# Reading binder edits against a bacterial PIN domain protein

The target is a bacterial PIN domain protein: MKLLLDTHAFMWLDSSSAKLSPTAKQAIGDPANEVWFSTASIWEIQIKLAIGKLQLQEPLAQIIAKQKSNQLSELAIRSEHVIGLAGLPLVHRDPFDRMLIAPAVVEGYTLVTADATFSQYPVKLLW

The starting minibinder is: MTLAERIARLSRERRRILAASSGPEAKRRAARINAELIVAIYLEFYRGSGGVIPHELSLEFAMEYLENEGFDFDEEDIRRLAKKYQ

Computed backbone of the complex, before any changes:
Amino acid sequence: MKLLLDTHAFMWLDSSSAKLSPTAKQAIGDPANEVWFSTASIWEIQIKLAIGKLQLQEPLAQIIAKQKSNQLSELAIRSEHVIGLAGLPLVHRDPFDRMLIAPAVVEGYTLVTADATFSQYPVKLLW
Amino acid sequence: MTLAERIARLSRERRRILAASSGPEAKRRAARINAELIVAIYLEFYRGSGGVIPHELSLEFAMEYLENEGFDFDEEDIRRLAKKYQ
């Protein structure tokens, strides 16, 4: 499976793996699966750091490098993801969530998230 | 001034304001800086995408985020900032 972590799952994998469900931990640890995180999650984290809603114990660049060394791949935003946004229901108001859903729909990622509201979209979910 | 330099300046100003006071006036000033920071970071995302994300869409995303999170902002001021970095 191609797994796409939401922002919380990405952060919990680095610093608080106990907050990941047993199912999510097993799927992320399975070498048959590809594990991805989005550039959109990185920008959401940067915003939260800048406005004081998040604090990190180490620099974000170091966290990203560590995750890549652990075989996580970074998903860049592509034009086909942007086009895919037009086909999504306007259920979510959070633009970062829509930037995760679009590539999941377009490229067939399974979205790793604890947020049940994602079930309103035509995406595979795992938690 | 580059967008990155603007983000750094706004971040320092925000920290300075909140370090000096926890009162409602300091919080209002920090909240206005938050809106500008959020927009600046979204515009940096647009630049980093090589234009894959259209400028107007990035601006719409930034304003949606501001509304969802309950930040006060002047839409005209935000659009003027965005135009400077278009």
């Amino acid at each position: 499976m191609k797994l796409l972590l939401d922002t919380h799952a990405f952060m919990w994998l680095d610093s608080s793996s106990a907050k990941l469900s047993p199912t999510a931990k097993q799927a992320i640890g399975d070498p048959a699966n590809e594990v991805w995180f989005s550039t959109a999650s990185i920008w959401e984290i940067q915003i939260k750091l800048a406005i004081g809603k998040l604090q990190l114990q180490e620099p974000l660049a170091q966290i990203i490098a560590k995750q890549k060394s652990n075989q996580l791949s970074e998903l860049a935003i592509r034009s086909e993801h942007v086009i895919g946004l037009a086909g999504l229901p306007l259920v979510h108001r959070d633009p970062f969530d829509r930037m995760l859903i679009a590539p999941a729909v377009v490229e067939g990622y399974t979205l790793v998230t604890a947020d049940a509201t994602f079930s309103q979209y035509p995406v595979k979910l795992l938690w | 001034m580059t967008l990155a330099e603007r983000i750094a300046r706004l971040s320092r100003e925000r920290r300075r304001i909140l370090a000096a006071s926890s009162g409602p006036e300091a919080k209002r000033r920090a909240a206005r800086i938050n809106a500008e920071l959020i927009v600046a970071i979204y515009l940096e995302f647009y630049r980093g995408s090589g234009g894959v994300i259209p400028h107007e869409l990035s601006l719409e995303f930034a304003m949606e985020y501001l509304e969802n999170e309950g930040f006060d902002f002047d839409e005209e001021d935000i659009r003027r900032l965005a135009k400077k970095y278009q």

Every structure and every verdict on binding here is computed, not measured.

## The loops and the central helical face

Trial 1. Does Asn68Leu make the binder less sticky toward the target?

Prediction: No, it is expected to be about equally sticky, and the starting design stays. Asn68, in the binder's third helix, lies against target Arg93 and hydrogen bonds to its backbone. Leucine cannot make that bond and rests on target Asp94 instead, which suggests the bond is replaceable.

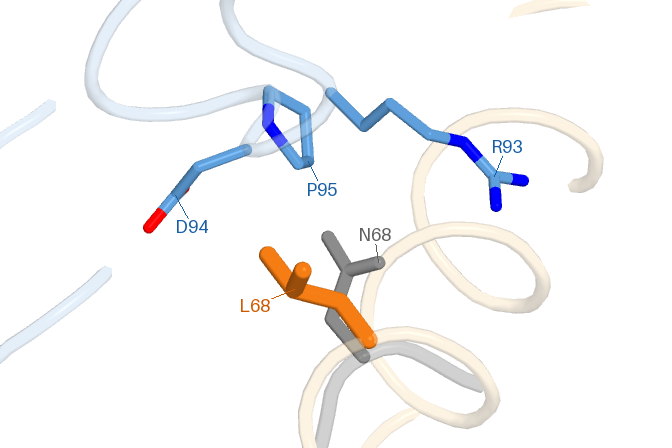
Asn68Leu with target Arg93, Asp94 and Pro95, showing the old side chain in gray, the new one in orange and target residues in blue. The close-ups each come from a single predicted structure, whose polar contacts are dashed; the text follows the consensus of the predictions, so the two can differ.

Trial 2. Were the binder to carry Val52Trp, how would it fare against the best design so far?

Prediction: Likely far worse, so valine stays. Val52 sits in a binder loop against target Arg78 and Ser79. The variant cannot be placed reliably on the target, but the large indole ring may need more room than this spot offers.

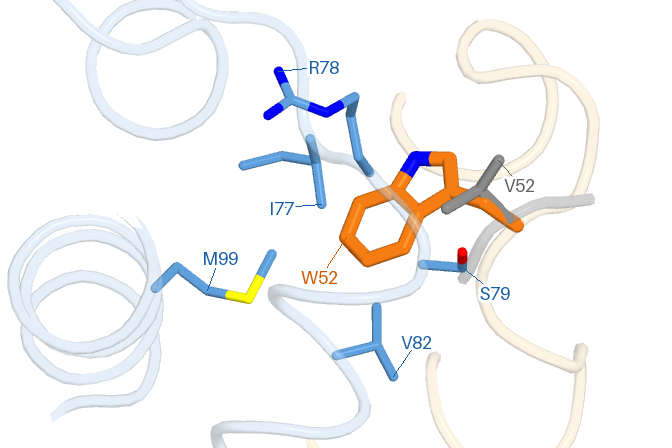
Val52Trp, laid onto the earlier design's pose, with target Ile77, Arg78 and Ser79.

Trial 3. Is Ile38Leu/Glu69Asp predicted to bind more strongly?

Prediction: No, modelled binding is weaker, and both edits are dropped. Ile38, in the binder's second helix, meets target Ile47 and Ile51, while Glu69, in the third, forms a salt bridge with target Lys53. Leucine changes the branching and aspartate shortens the acid's reach. Either could matter, and the variant's position is too uncertain to tell.

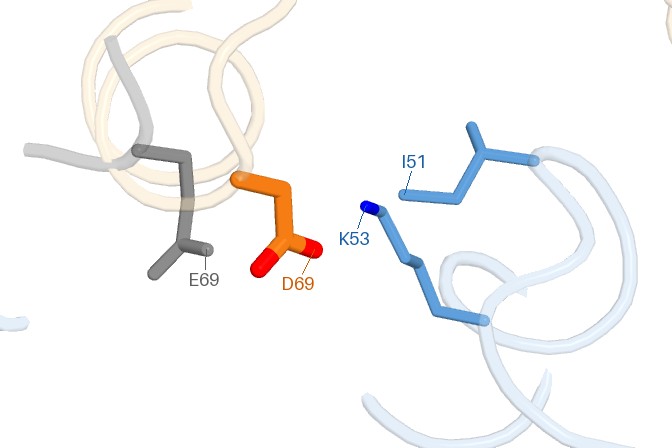
Glu69Asp with target Ile51 and Lys53.

Trial 4. With Phe45Tyr, does the binder lose some of its grip?

Prediction: No, the computed grip is about the same, and the edit is not kept. Phe45, in the binder's second helix, touches target Thr39, Trp43 and Ile77. Tyrosine lies against target Trp43 and Gln46, and binder Ile53 also reaches that tryptophan. The added hydroxyl seems to rearrange the packing without improving it.

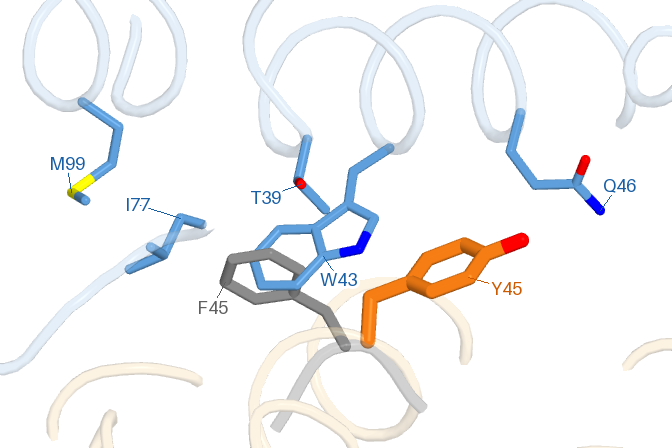
Phe45Tyr with target Thr39, Trp43, Gln46 and Ile77.

Trial 5. How would a binder carrying Arg14Phe compare with the best design so far?

Prediction: Likely worse, so arginine stays. From the binder's first helix, Arg14 leans on target Ile51 and hydrogen bonds to its backbone. A phenyl ring has no donor for that bond, a plausible cost, although the variant's own contacts are uncertain.

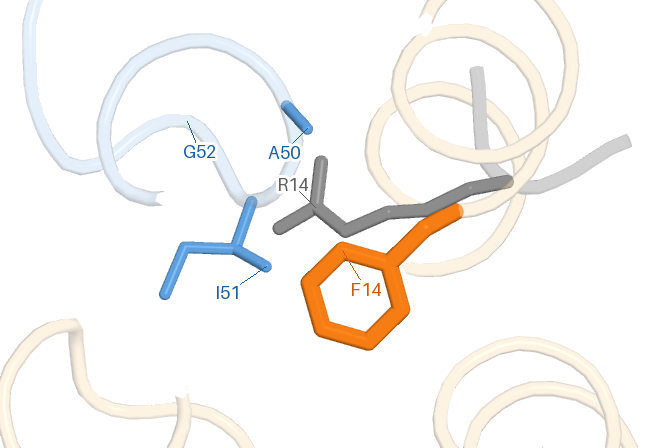
Arg14Phe, laid onto the earlier design's pose, with target Ala50, Ile51 and Gly52.

Trial 6. Is Phe45Asp expected to strengthen binding?

Prediction: No, predicted binding is far weaker, and the edit is dropped. No dependable pose emerges. Replacing the ring that covers target Trp43 and Ile77 with a short acid probably both removes hydrophobic packing and puts a charge in nonpolar surroundings.

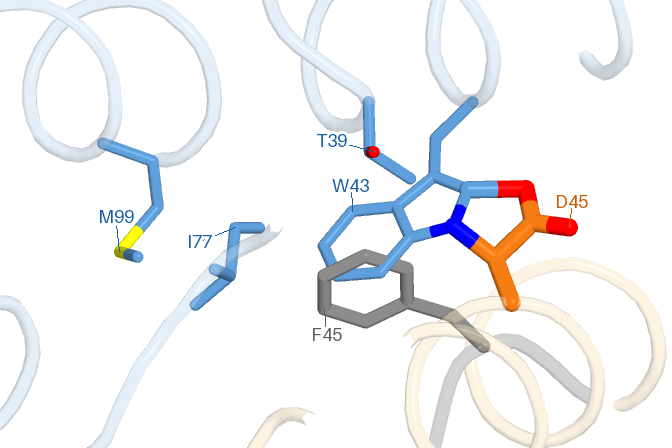
Phe45Asp with target Thr39, Trp43, Ile77 and Met99.

Trial 7. Does Leu37Ile/Tyr65Phe leave the binder less sticky?

Prediction: No, it is modelled as far stickier and becomes the best design so far. In the binder's second helix, Leu37 rests on target Ala50, whereas Ile37 only grazes target Ile51. In the third helix, Tyr65 meets target Ile47, Pro95 and Phe96, and Phe65 exchanges the Pro95 contact for target Lys48.

The whole binder also shifts. Its Arg14 and Asn34 leave target Ile51, while its first helix brings Ala4 onto target Gln46 and both Ile7 and Ala8 onto target Ala50. Removing the tyrosine hydroxyl may suit this largely nonpolar patch, but the paired edits cannot be credited separately.

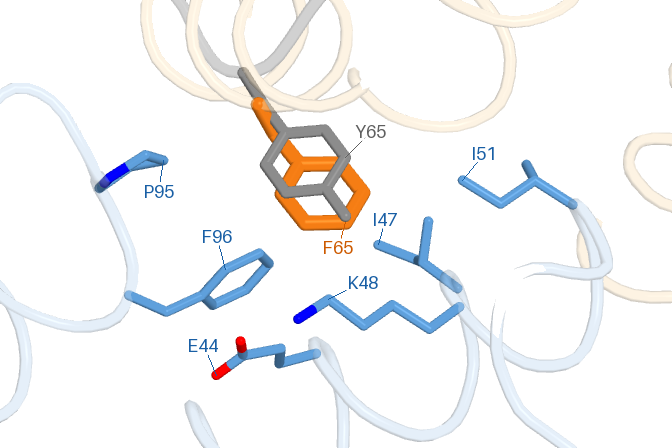
Tyr65Phe with target Ile47, Lys48, Pro95 and Phe96.

## Around target Trp43, Ala50 and Ile51

Trial 8. Were the binder to carry Ser49Gly/Phe71Leu, how would it fare?

Prediction: Likely far worse than the best design so far, and neither edit is kept. Ser49, in the binder's second helix, brushes target Trp43, and Phe71, in a binder loop, lies on target Ile51. Glycine may loosen the helix, or leucine may cover less surface than the ring. Without a trustworthy pose, the cause stays open.

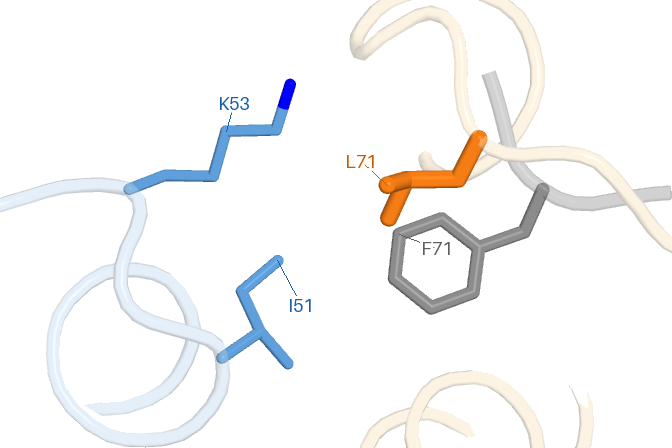
Phe71Leu with target Ile51 and Lys53.

Trial 9. Is Ile53Trp/Asn68His predicted to bind more tightly?

Prediction: No, computed binding is far weaker, and the pair is dropped. Binder loop residue Ile53 touches target Trp43 and Ile77, and tryptophan adds target Val82 and Met99. Binder residue 68 only skims the target loop around Arg93, before and after. These contacts do not explain the loss, and they show that touching more residues need not help.

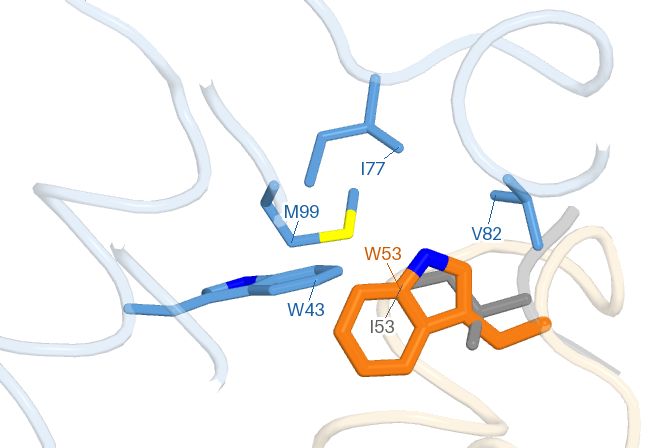
Ile53Trp with target Trp43, Ile77, Val82 and Met99.

Trial 10. Does Ala8Val loosen the binder's hold?

Prediction: Yes, the predicted hold is far looser, so alanine stays. Ala8 sets the binder's first helix against target Ala50. Two alanines allow a very close approach, and branched valine may wedge the helices apart, though the variant has no reliable placement to confirm it.

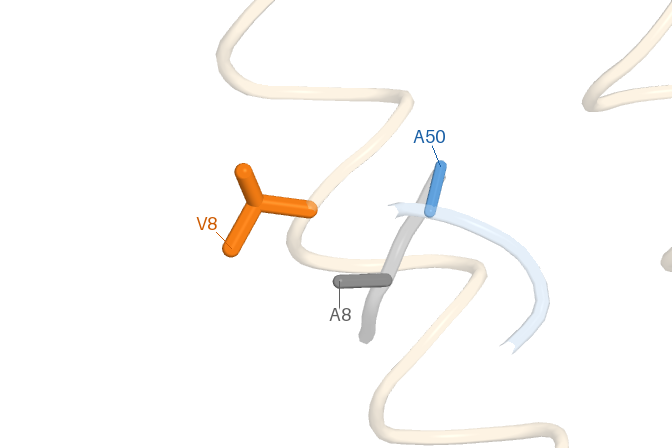
Ala8Val with target Ala50.

Trial 11. How would Phe65Trp fare relative to the best design so far?

Prediction: Likely worse, so phenylalanine stays. Tryptophan retains the contacts with target Ile47, Lys48 and Phe96 and adds target Ile51 and Pro95. Binder Glu69 leaves target Ile51 and forms a salt bridge with target Lys53. The contacts offer no clear reason for the decline, but a plain phenyl ring may fit here better than a larger ring bearing a polar group.

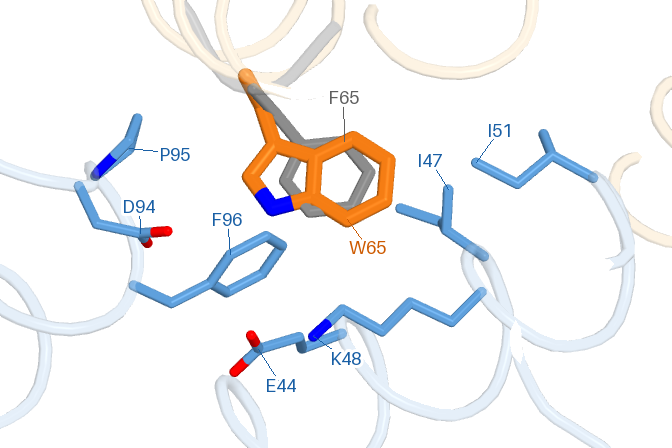
Phe65Trp with target Ile47, Lys48, Ile51, Pro95 and Phe96.

Trial 12. Is Ile7Trp expected to bind more strongly?

Prediction: No, it is modelled to bind far more weakly and is not kept. Binder Ile7 sits against target Ala50, which tryptophan hardly reaches. Binder Ala8 also loses that alanine, binder Glu64 loses its packing on target Pro95, and binder Glu69 leaves target Ile51. Bulk on the first helix seems to unsettle distant contacts too.

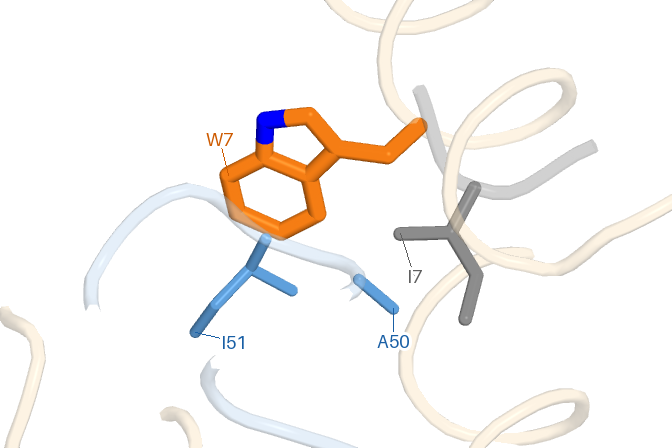
Ile7Trp, with the old binder laid onto the new pose, beside target Ala50 and Ile51.

## The charged rim and the Trp43 patch

Trial 13. With Glu64Tyr, does the binder become less sticky?

Prediction: Yes, it is expected to be less sticky, so glutamate stays. Glu64, in the binder's third helix, rests on target Pro95 and forms a salt bridge with target Arg98. Tyrosine lies along target Arg93, Asp94 and Pro95 and hydrogen bonds to the backbone of the first two, while binder Ser11 and Phe71 lose target Ile51. The new bonds apparently do not repay the lost charge pair and packing.

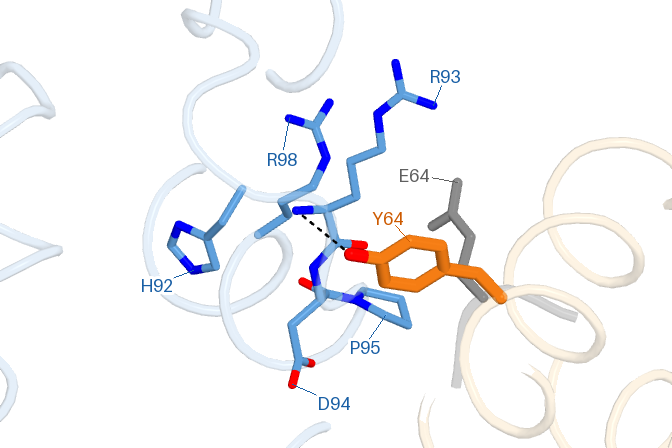
Glu64Tyr with target Arg93, Asp94, Pro95 and Arg98.

Trial 14. Were the binder to carry Phe45Leu, how would it compare?

Prediction: Likely better, and it becomes the best design so far. In the current pose, binder Phe45 meets target Trp43, Ile47 and Phe96, and leucine keeps the two aromatic partners. Together with the tyrosine and aspartate trials, this suggests that the position needs hydrophobic bulk but not a ring. Leucine may simply fit more easily.

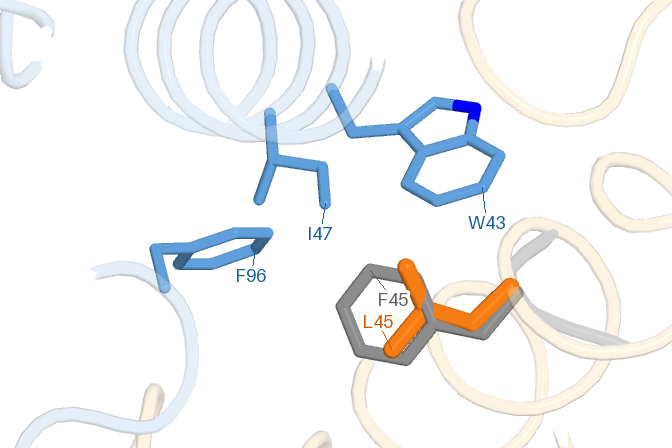
Phe45Leu with target Trp43, Ile47 and Phe96.

Trial 15. Is Glu44Ile predicted to strengthen binding?

Prediction: Yes, computed binding is stronger, and the edit is carried forward. Glu44, in the binder's second helix, makes only glancing contact with target Trp43. Isoleucine settles onto target Trp43 and Ile47, although binder Glu69 loses target Ile51. Exchanging an acid for a nonpolar side chain probably extends the hydrophobic center of the interface.

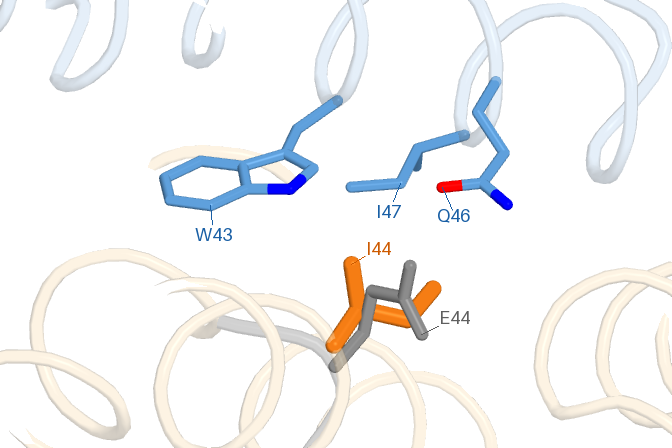
Glu44Ile with target Trp43, Gln46 and Ile47.

## The flanks of the interface

Trial 16. Does Ile7Tyr/Glu64Gly weaken the binder's grip?

Prediction: Yes, the modelled grip is far weaker, and both edits are dropped. The variant cannot be positioned with confidence. Tyrosine puts a large ring where binder Ile7 meets target Ala50, and glycine removes the side chain that engages target Pro95 and Arg98. Trials 12 and 13 suggest that either could hurt.

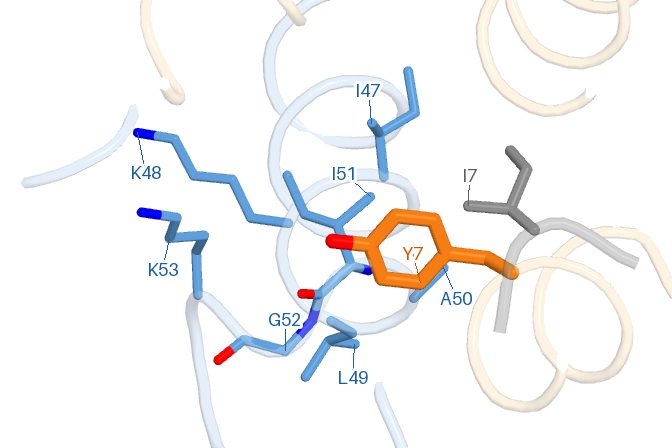
Ile7Tyr, laid onto the earlier design's pose, with target residues Ile47 through Lys53.

Trial 17. How would Glu64Phe/Asn68Asp fare against the best design so far?

Prediction: Likely worse, so neither edit is kept. Binder Phe64 touches target Arg93 and Pro95 but cannot form the salt bridge with target Arg98. Binder Asp68 gives up asparagine's hydrogen bond to the target Arg93 backbone and brings a negative charge close to target Asp94. These electrostatic costs may outweigh the new contacts of binder Ser11 with target Ile51 and binder Phe71 with target Lys53.

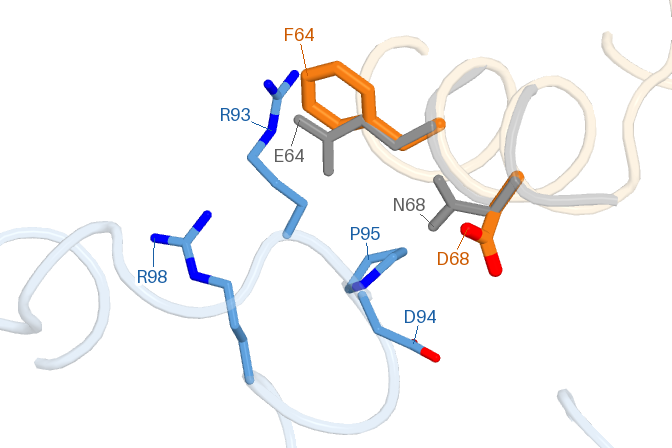
Glu64Phe/Asn68Asp with target Arg93, Asp94, Pro95 and Arg98.

Trial 18. Is Phe71Tyr expected to bind more tightly?

Prediction: No, predicted binding is comparable, and phenylalanine stays. Binder Phe71 now only brushes target Lys53, and tyrosine touches target Ile51 just as lightly. So marginal a position probably gives the hydroxyl little to gain or disturb.

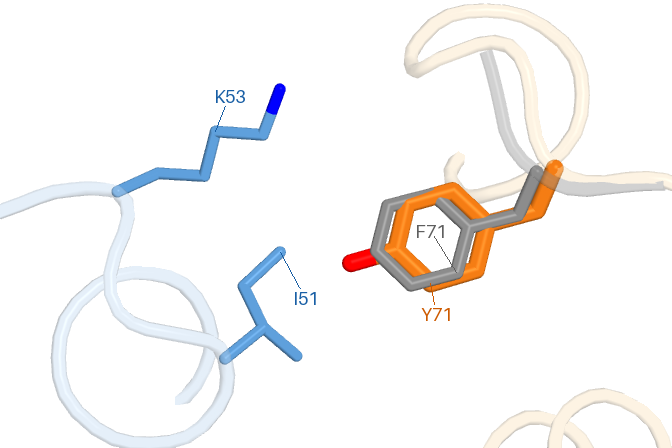
Phe71Tyr with target Ile51 and Lys53.

Trial 19. Does Ile37Val/Phe61Trp make the binder less sticky?

Prediction: No, it is computed to be about as sticky, and the pair is not kept. Binder residue 37 grazes target Ile51 either way. At position 61, in the binder's third helix, both rings cover target Leu85, Pro95 and Met99. Binder Ser11 and Leu66 gain contact with target Ile51, and a backbone hydrogen bond links binder Glu69 to target Lys53, without a clear net benefit.

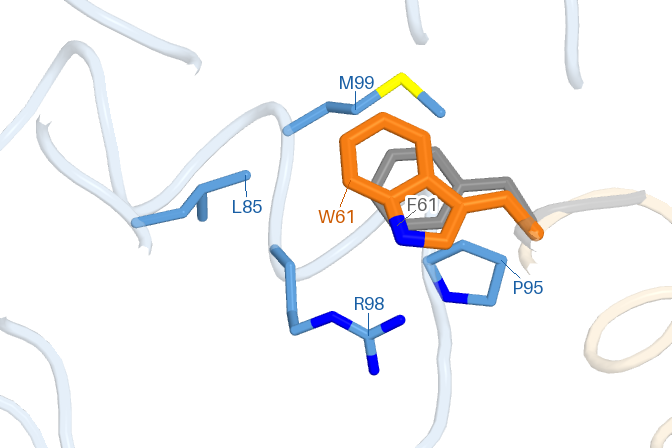
Phe61Trp with target Leu85, Pro95, Arg98 and Met99.

## The whole interface

The best design overall comes from trial 15. It carries Leu37Ile/Glu44Ile/Phe45Leu/Tyr65Phe, has a confidently modelled interface and is predicted to bind far better than the start.

Its sequence is: MTLAERIARLSRERRRILAASSGPEAKRRAARINAEIIVAIYLILYRGSGGVIPHELSLEFAMEFLENEGFDFDEEDIRRLAKKYQ

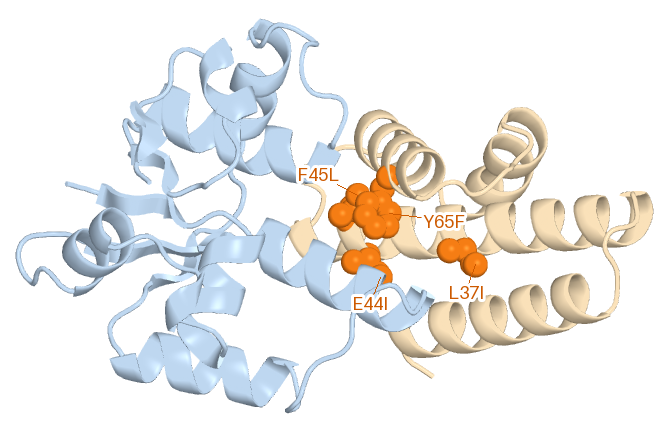
The whole final complex, with the target in pale blue, the binder in pale orange and the side chains that differ from the start as orange spheres.

The predictions favor a hydrophobic center of well-fitted side chains. Binder Ile41, Ile44, Leu45 and Phe65 together cover target Trp43, Ile47 and Phe96. Single edits support isoleucine over glutamate at 44, leucine over phenylalanine at 45, and phenylalanine over tryptophan at 65. Alongside, binder Val52 and Ile53 place compact aliphatic groups on target Ile77, and binder Phe61 covers target Leu85, Pro95 and Met99, where a larger ring appears tolerable.

At the edges, the predictions favor close packing and complementary charges. Binder Ile7 and the small Ala8 sit against target Ala50. Binder Glu64 pairs with target Arg98, and every variant that replaces it fares worse. Binder Glu67 and Glu69 pair with target Arg93 and Lys53, respectively, though no trial isolates their value. Binder Ser11 and Asn68 hydrogen bond to the target backbone, with Asn68 appearing replaceable in the starting design.

The predictions argue against a charge at binder position 45, extra bulk at 7, 8 or 52, and loss of the acid at 64. Tryptophan at 53, glycine at 49 and an acid at 68 also deserve caution, although each is seen only alongside another edit.